The target is human UPF0696 protein C11orf68.

Target sequence: EDGFTAEHLAAEAMAADMDPWLVFDARTTPATELDAWLAKYPPSQVTRYGDPGSPNSEPVGWIAVYGQGYSPNSGDVQGLQAAWEALQTSGRPITPGTLRQLAITHHVLSGKWLMHLAPGFKLDHAWAGIARAVVEGQLQVAKVSPRAKEGGRQVICVYTDDFTDRLGVLEADSAIRAAGIKCLLTYKPDVYTYLGIYRANRWHLCPTLYESRFQLGGSARGSRVLDRANNVELT

Starting minibinder: TEDKRRELFEYLIEMFERAMKRVEELLKKAEEAAKNGDTETAEKYLEEAKELAKKAELIIRWLKKLAELTGNEEFKRMAEEAKRIIEEAEKRLKEVEEKVKEARS

Co-folded model of the target and the binder:
């Protein structure tokens, strides 16, 4: 690709960030209200732009659940972006280690486990399980995309606060599996998202740090996790 | 292609316009809440407007980068107009913030 496909995807991601979100915030909302909220706003029926017959009449960028421990901290994103621009013109090599160091220096350490599911019962059921895990404190923050008009797959993002904390990332994987999730999970640090680095990028960087595959009967965790950068199984 | 670049630019402009319309709506709600003495609600709307304006400024950075990459004079003009719009919105934000502070005491 010529790079504009990736920029178009980044622009769509930015638009979803900017449109209103539907949020269940456990910090201000009793946990007993969660099931009613989930029934009102199943992600397979909440439409991106408020289609007739959907539960929302306004655009929705994301559907989200914030846990009691959620403390928003995106770090020094502006400084990160400035340093990235300077690095690109410096002639120095751009490697995965470069991105990691930029993220550490600017405190942009969050990342997310991703799963992609078609609209319908499996998506809504998976989301409900994740949302309950967040409200119960096993996970901190999750979001799910609304239904697109074209009806493509939707994404659930389960956030962690520090991609360099491997134990914390693996604990989130375990909590996702405990919620009954059996599909493929991939993990992407937010630094790649903020810099607009997607799979098809000019530096041949791999934004996916880890993969998690469900494993019945072979692991106490219920999954096999692969470190994509070092091609090493962690479990 | 040049058609894909124009499509992306027009999409970004549409995003910017939608965001700025919502910033103005939030500022009006903040002013109304402040007039009614509900300063907590006014501050919530004001903070939401500030966050959205920050995101809209990121769109301007992308518009300028795309205009530079293409050399398109129309794109340059549109990016300059978007910058003027955000600067006016920032002045309006400060104005509303002062009204909310005055309503507080």

All structures and binding changes here are computed predictions, not experimental observations.

The first mutant is R5V/Y11W. In the binder's first helix, Arg5 rests on target Phe4, and Tyr11 lies against target Ala11, Glu12 and Ala15. The predicted binding outlook is strongly negative. No reliable pose emerges, so there are no contacts to interpret, though tryptophan may be too bulky here. The starting design remains the template.

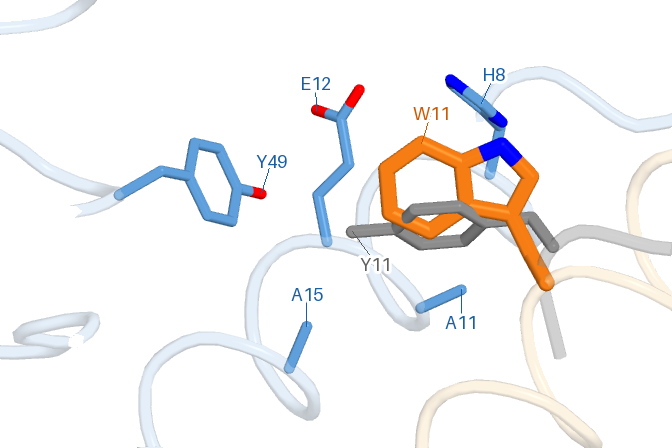
Y11W beside target His8, Ala11, Glu12 and Ala15, with the old side chain gray, the new one orange and target residues blue. Dashes in these pictures mark polar contacts in a single prediction; the text goes by what most predictions agree on, which may be fewer bonds.

Next, R5V alone shortens the side chain touching target Phe4. It is expected to raise affinity greatly, and this mutant becomes the template. Valine keeps the Phe4 contact, while binder Met15 gains target Met18. A compact hydrophobic group probably suits that ring better than a flexible, charged one. This also implicates Y11W in the earlier loss.

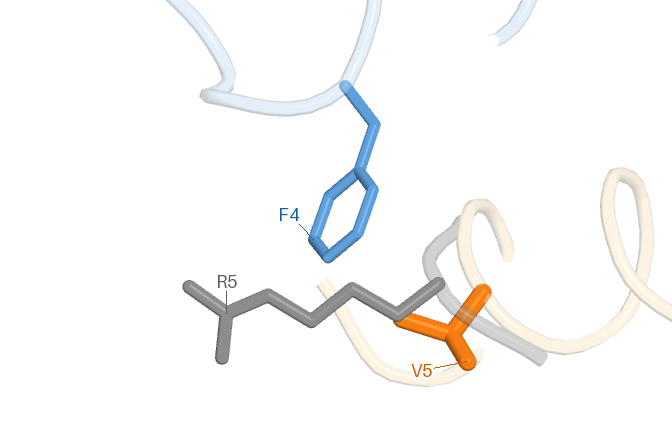
R5V beside target Phe4.

Consider K54I/L58I/K65E in the binder's second helix, where neither lysine has a steady partner and Leu58 grazes target Met14. Together they tend to leave predicted binding alone, so the template stays. Binder Ile54 reaches target Tyr194, and Ile58 meets target Met14, Thr193 and Tyr194. Binder Glu65 forms a salt bridge and a backbone hydrogen bond with target Arg202. Helpful and harmful changes may be cancelling.

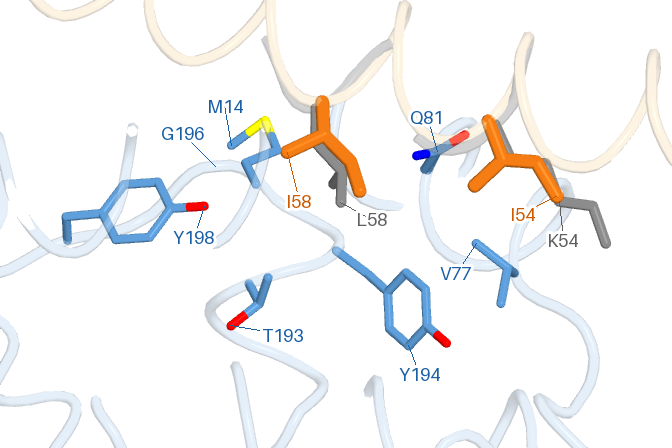
L58I and K54I near target Met14, Thr193 and Tyr194, with the old binder overlaid on the new pose.

E51Y replaces a binder glutamate that has no lasting target contact. Its computed binding outlook is very poor, and it is dropped. The complex has no dependable pose, which leaves the cause unexplained.

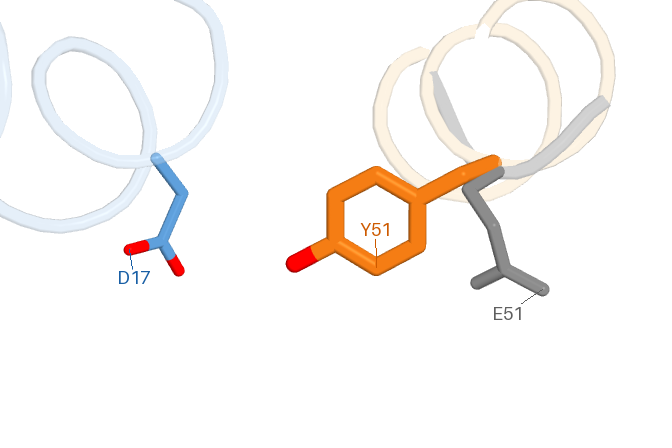
E51Y near target Asp17, with the old binder overlaid on the new pose.

I59L reshapes a binder side chain resting on target Met18. Affinity is expected to stay about the same, and the template keeps isoleucine. Leucine touches both target Met14 and Met18, suggesting that these flexible methionines accommodate either isomer.

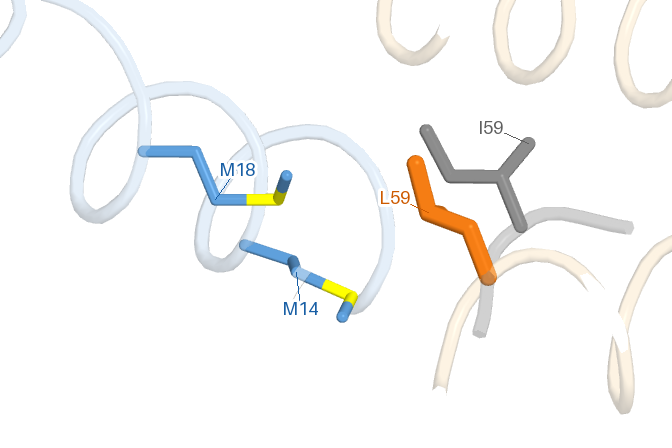
I59L beside target Met14 and Met18.

Take L58M, at the binder leucine that only brushes target Met14. It makes little difference to modelled binding and is not kept. Methionine settles against Met14, but binder Leu8 loses target His8 and binder Met15 loses target Met18, perhaps an even trade.

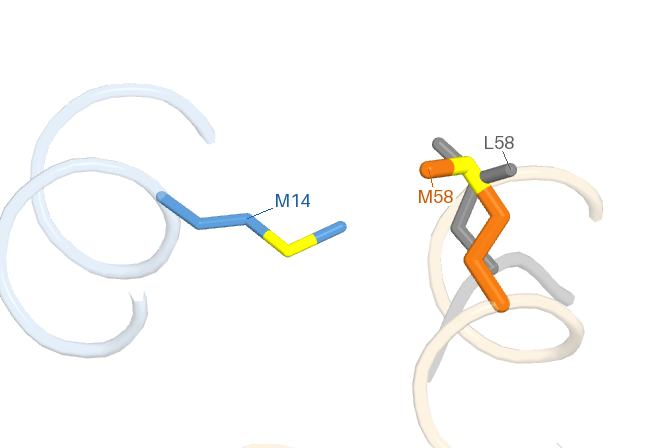
L58M beside target Met14.

E57R/K65E reverses two binder charges, neither steadily engaged with the target. The predicted binding outlook is positive, and both mutations join the template. Binder Glu65 forms a salt bridge with target Arg202 and leans on target Trp203, while binder Arg57 still has no steady partner. Binder Leu58 also gains target Tyr194. The new charge pair is the plausible explanation, but neither mutation is tested alone.

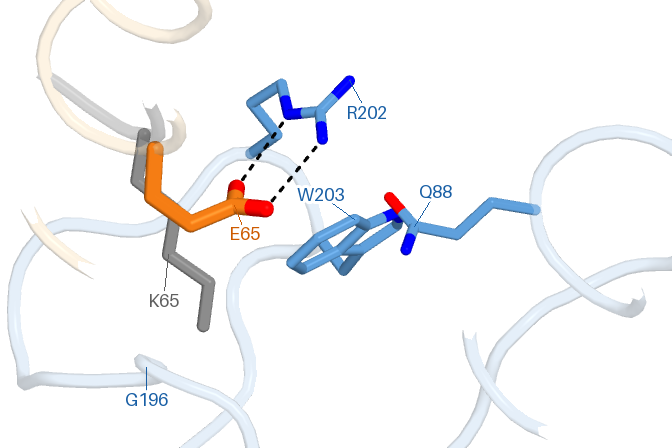
K65E near target Arg202 and Trp203, with the old binder overlaid on the new pose.

In K4E/Y11K/K54I, the outgoing binder Lys4 skims target Phe4 and His8, Tyr11 contacts target Ala11 and Glu12, and Lys54 has no regular partner. The trio is expected to lower affinity sharply and is discarded. Binder Lys11 pairs with target Glu12 and Ile54 touches target Val77, but binder Glu4 sits near target Glu1. That repulsion could contribute, as could lost contacts with target Met14 and Met18.

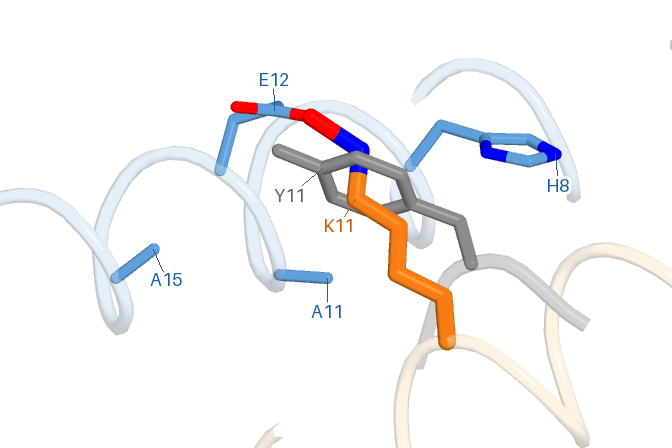
Y11K among target His8, Ala11, Glu12 and Ala15.

Now consider E51R/R57E/E65K. Binder Glu51 and Arg57 lack stable contacts, whereas Glu65 holds target Arg202 and Trp203. This set worsens predicted binding considerably, so the template stands. The pose shifts and binder Arg51 bridges to target Asp17, but position 65 loses both partners. Giving up that acid is a likely cost, although the three effects cannot be separated.

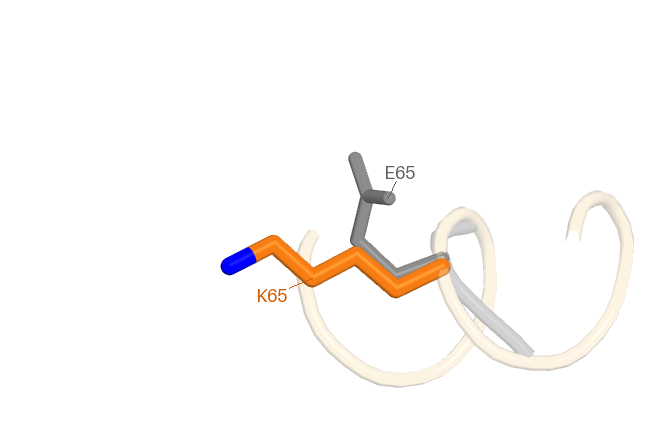
E65K with the old binder overlaid on the new pose and no target residue near enough to draw.

K54I by itself replaces the unengaged binder lysine. The modelled binding outlook is strongly negative, and lysine stays. Isoleucine contacts target Val77, Gln81 and Tyr194, but the binder moves, and its Met15 leaves target Met14 and Met18. The new hydrophobic contact may draw the binder away from a better arrangement.

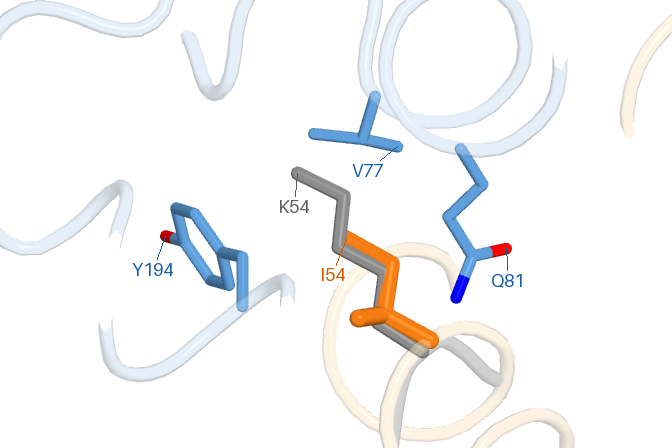
K54I near target Val77, Gln81 and Tyr194, with the old binder overlaid on the new pose.

K54I/L66M changes two binder residues without persistent contacts in the template. It is expected to lower affinity and is set aside. Binder Ile54 meets target Val77, Gln78 and Gln81, and Met66 reaches target Phe4. The pose shifts again, separating binder Val5 from target Phe4 and binder Met15 from target Met14. The added packing apparently fails to repay those losses.

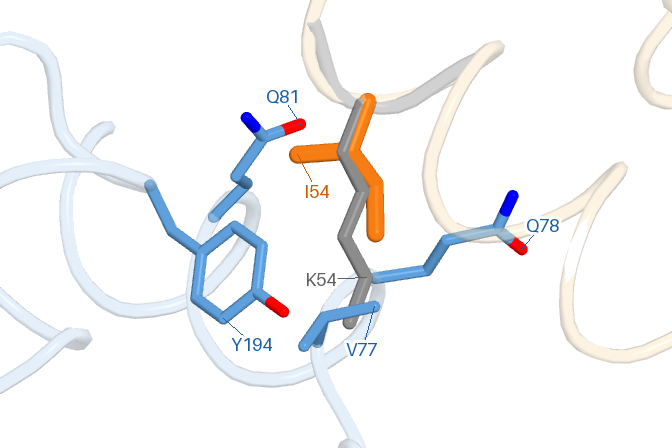
K54I near target Val77, Gln78 and Gln81, with the old binder overlaid on the new pose.

Then there is Y11K/E51Y, where binder Tyr11 lies on target Ala11 and Glu12 and binder Glu51 has no steady partner. The pair tends to improve predicted binding and is carried forward. Binder Lys11 keeps target Ala11 and adds a salt bridge to target Glu12. Binder Tyr51 lies against target Asp17 and hydrogen-bonds to its backbone, while binder Lys55 pairs with its charge. Better matching of these acids probably helps. Both mutations appeared earlier in mutants that fared badly, so context seems to matter, and neither earns sole credit.

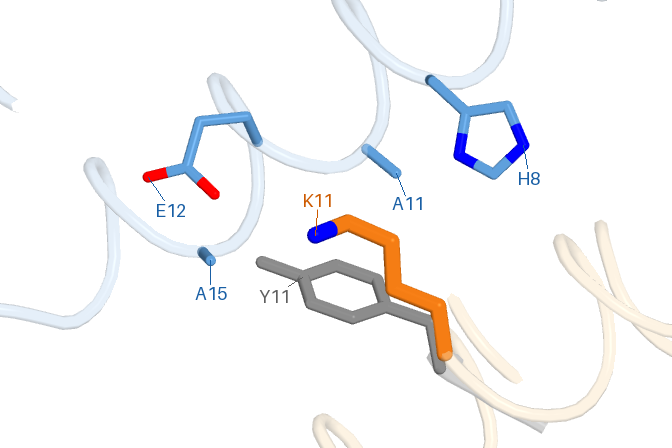
Y11K beside target His8, Ala11, Glu12 and Ala15.

E65Y removes the binder acid that engages target Arg202 and Trp203. It is expected to reduce affinity steeply, and the template is unchanged. Tyrosine finds no lasting contact. As with lysine here, the salt bridge is absent, which suggests that this site rewards negative charge more than aromatic bulk.

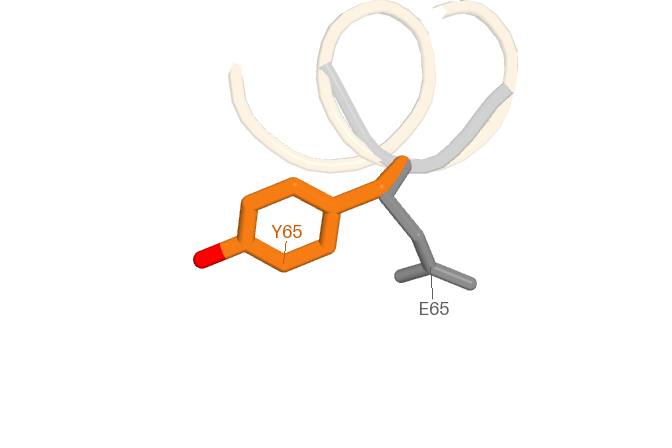
E65Y with the old binder overlaid on the new pose and no target residue within drawing range.

Consider L58I, at the binder leucine now resting on target Tyr194. It makes computed binding much worse and is rejected. Isoleucine keeps that contact and adds target Met14, but binder Lys11 loses its salt bridge, Ile59 loses target Met14 and Trp62 loses target Glu7. Branching near the backbone may disturb this template's fit, although the same mutation was tolerated in an earlier combination.

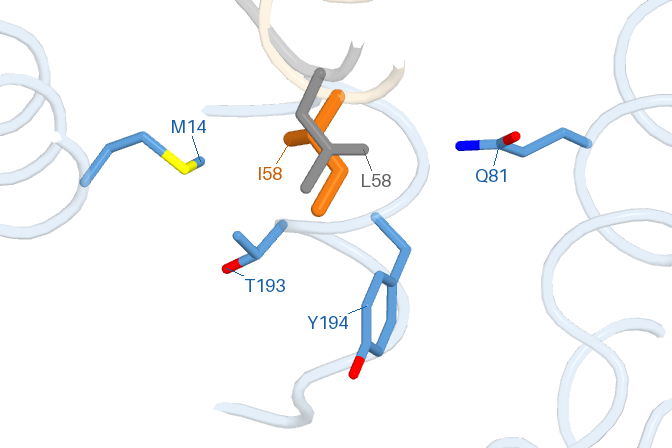
L58I among target Met14, Gln81, Thr193 and Tyr194.

K54I/R61Y/L69Q alters the binder's unengaged Lys54 along with Arg61 and Leu69. Arg61 bridges to target Glu85 and touches target Gln81, Leu195 and Gly196, while Leu69 covers target Ala200 and Asn201. The predicted binding outlook is strongly negative. Binder Tyr61 meets target Trp84 but offers target Glu85 a hydrogen bond in place of the salt bridge. Binder Gln69 switches to target Phe4, and Ile54 contacts target Val77 and Tyr194. Any of these could hurt, and K54I has already done so alone.

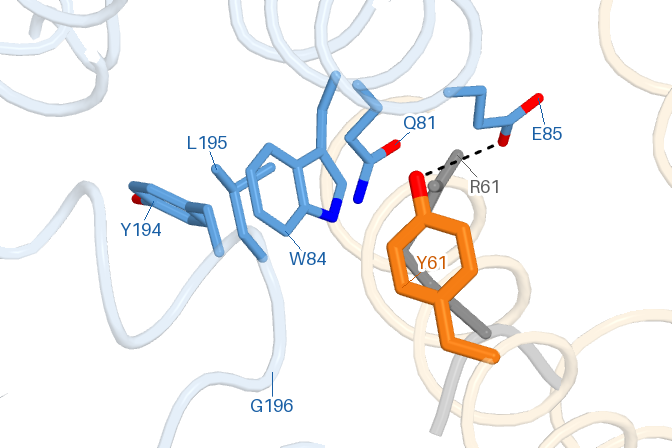
R61Y among target Gln81, Trp84, Glu85 and Leu195.

The best design is therefore R5V/Y11K/E51Y/E57R/K65E, which has a confidently modelled interface and is predicted to bind far better than the start.

Final sequence: TEDKVRELFEKLIEMFERAMKRVEELLKKAEEAAKNGDTETAEKYLEEAKYLAKKARLIIRWLKELAELTGNEEFKRMAEEAKRIIEEAEKRLKEVEEKVKEARS

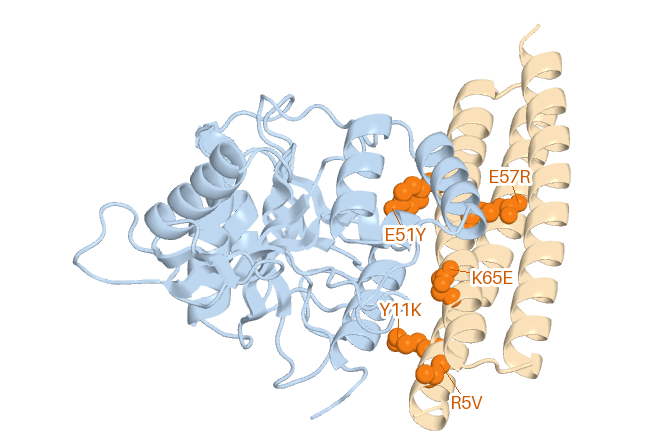
The final complex, with the target pale blue, the binder pale orange and the mutated side chains as orange spheres.

For this target, the predictions favor a hydrophobic center bordered by matched charges. Compact binder Val5, together with Leu8, covers target Phe4. Binder Met15, Leu52, Ile59 and the large aromatic Trp62 cover the target stretch around Ala11, Met14 and Met18, and binder Leu58 meets target Tyr194. Of these, positions 8, 15, 52 and 62 were never varied, so their roles rest on modelled contacts alone.

Around that center, the favored design puts an acid at binder position 65 for target Arg202, and bases at 11, 55 and 61 for target Glu12, Asp17 and Glu85, respectively. Binder Tyr51 is favored in the company of Lys11. The predictions argue against tryptophan at binder position 11, isoleucine at 54 or 58, and losing the acid at 65. Extra contacts tend not to pay when they displace the existing ones.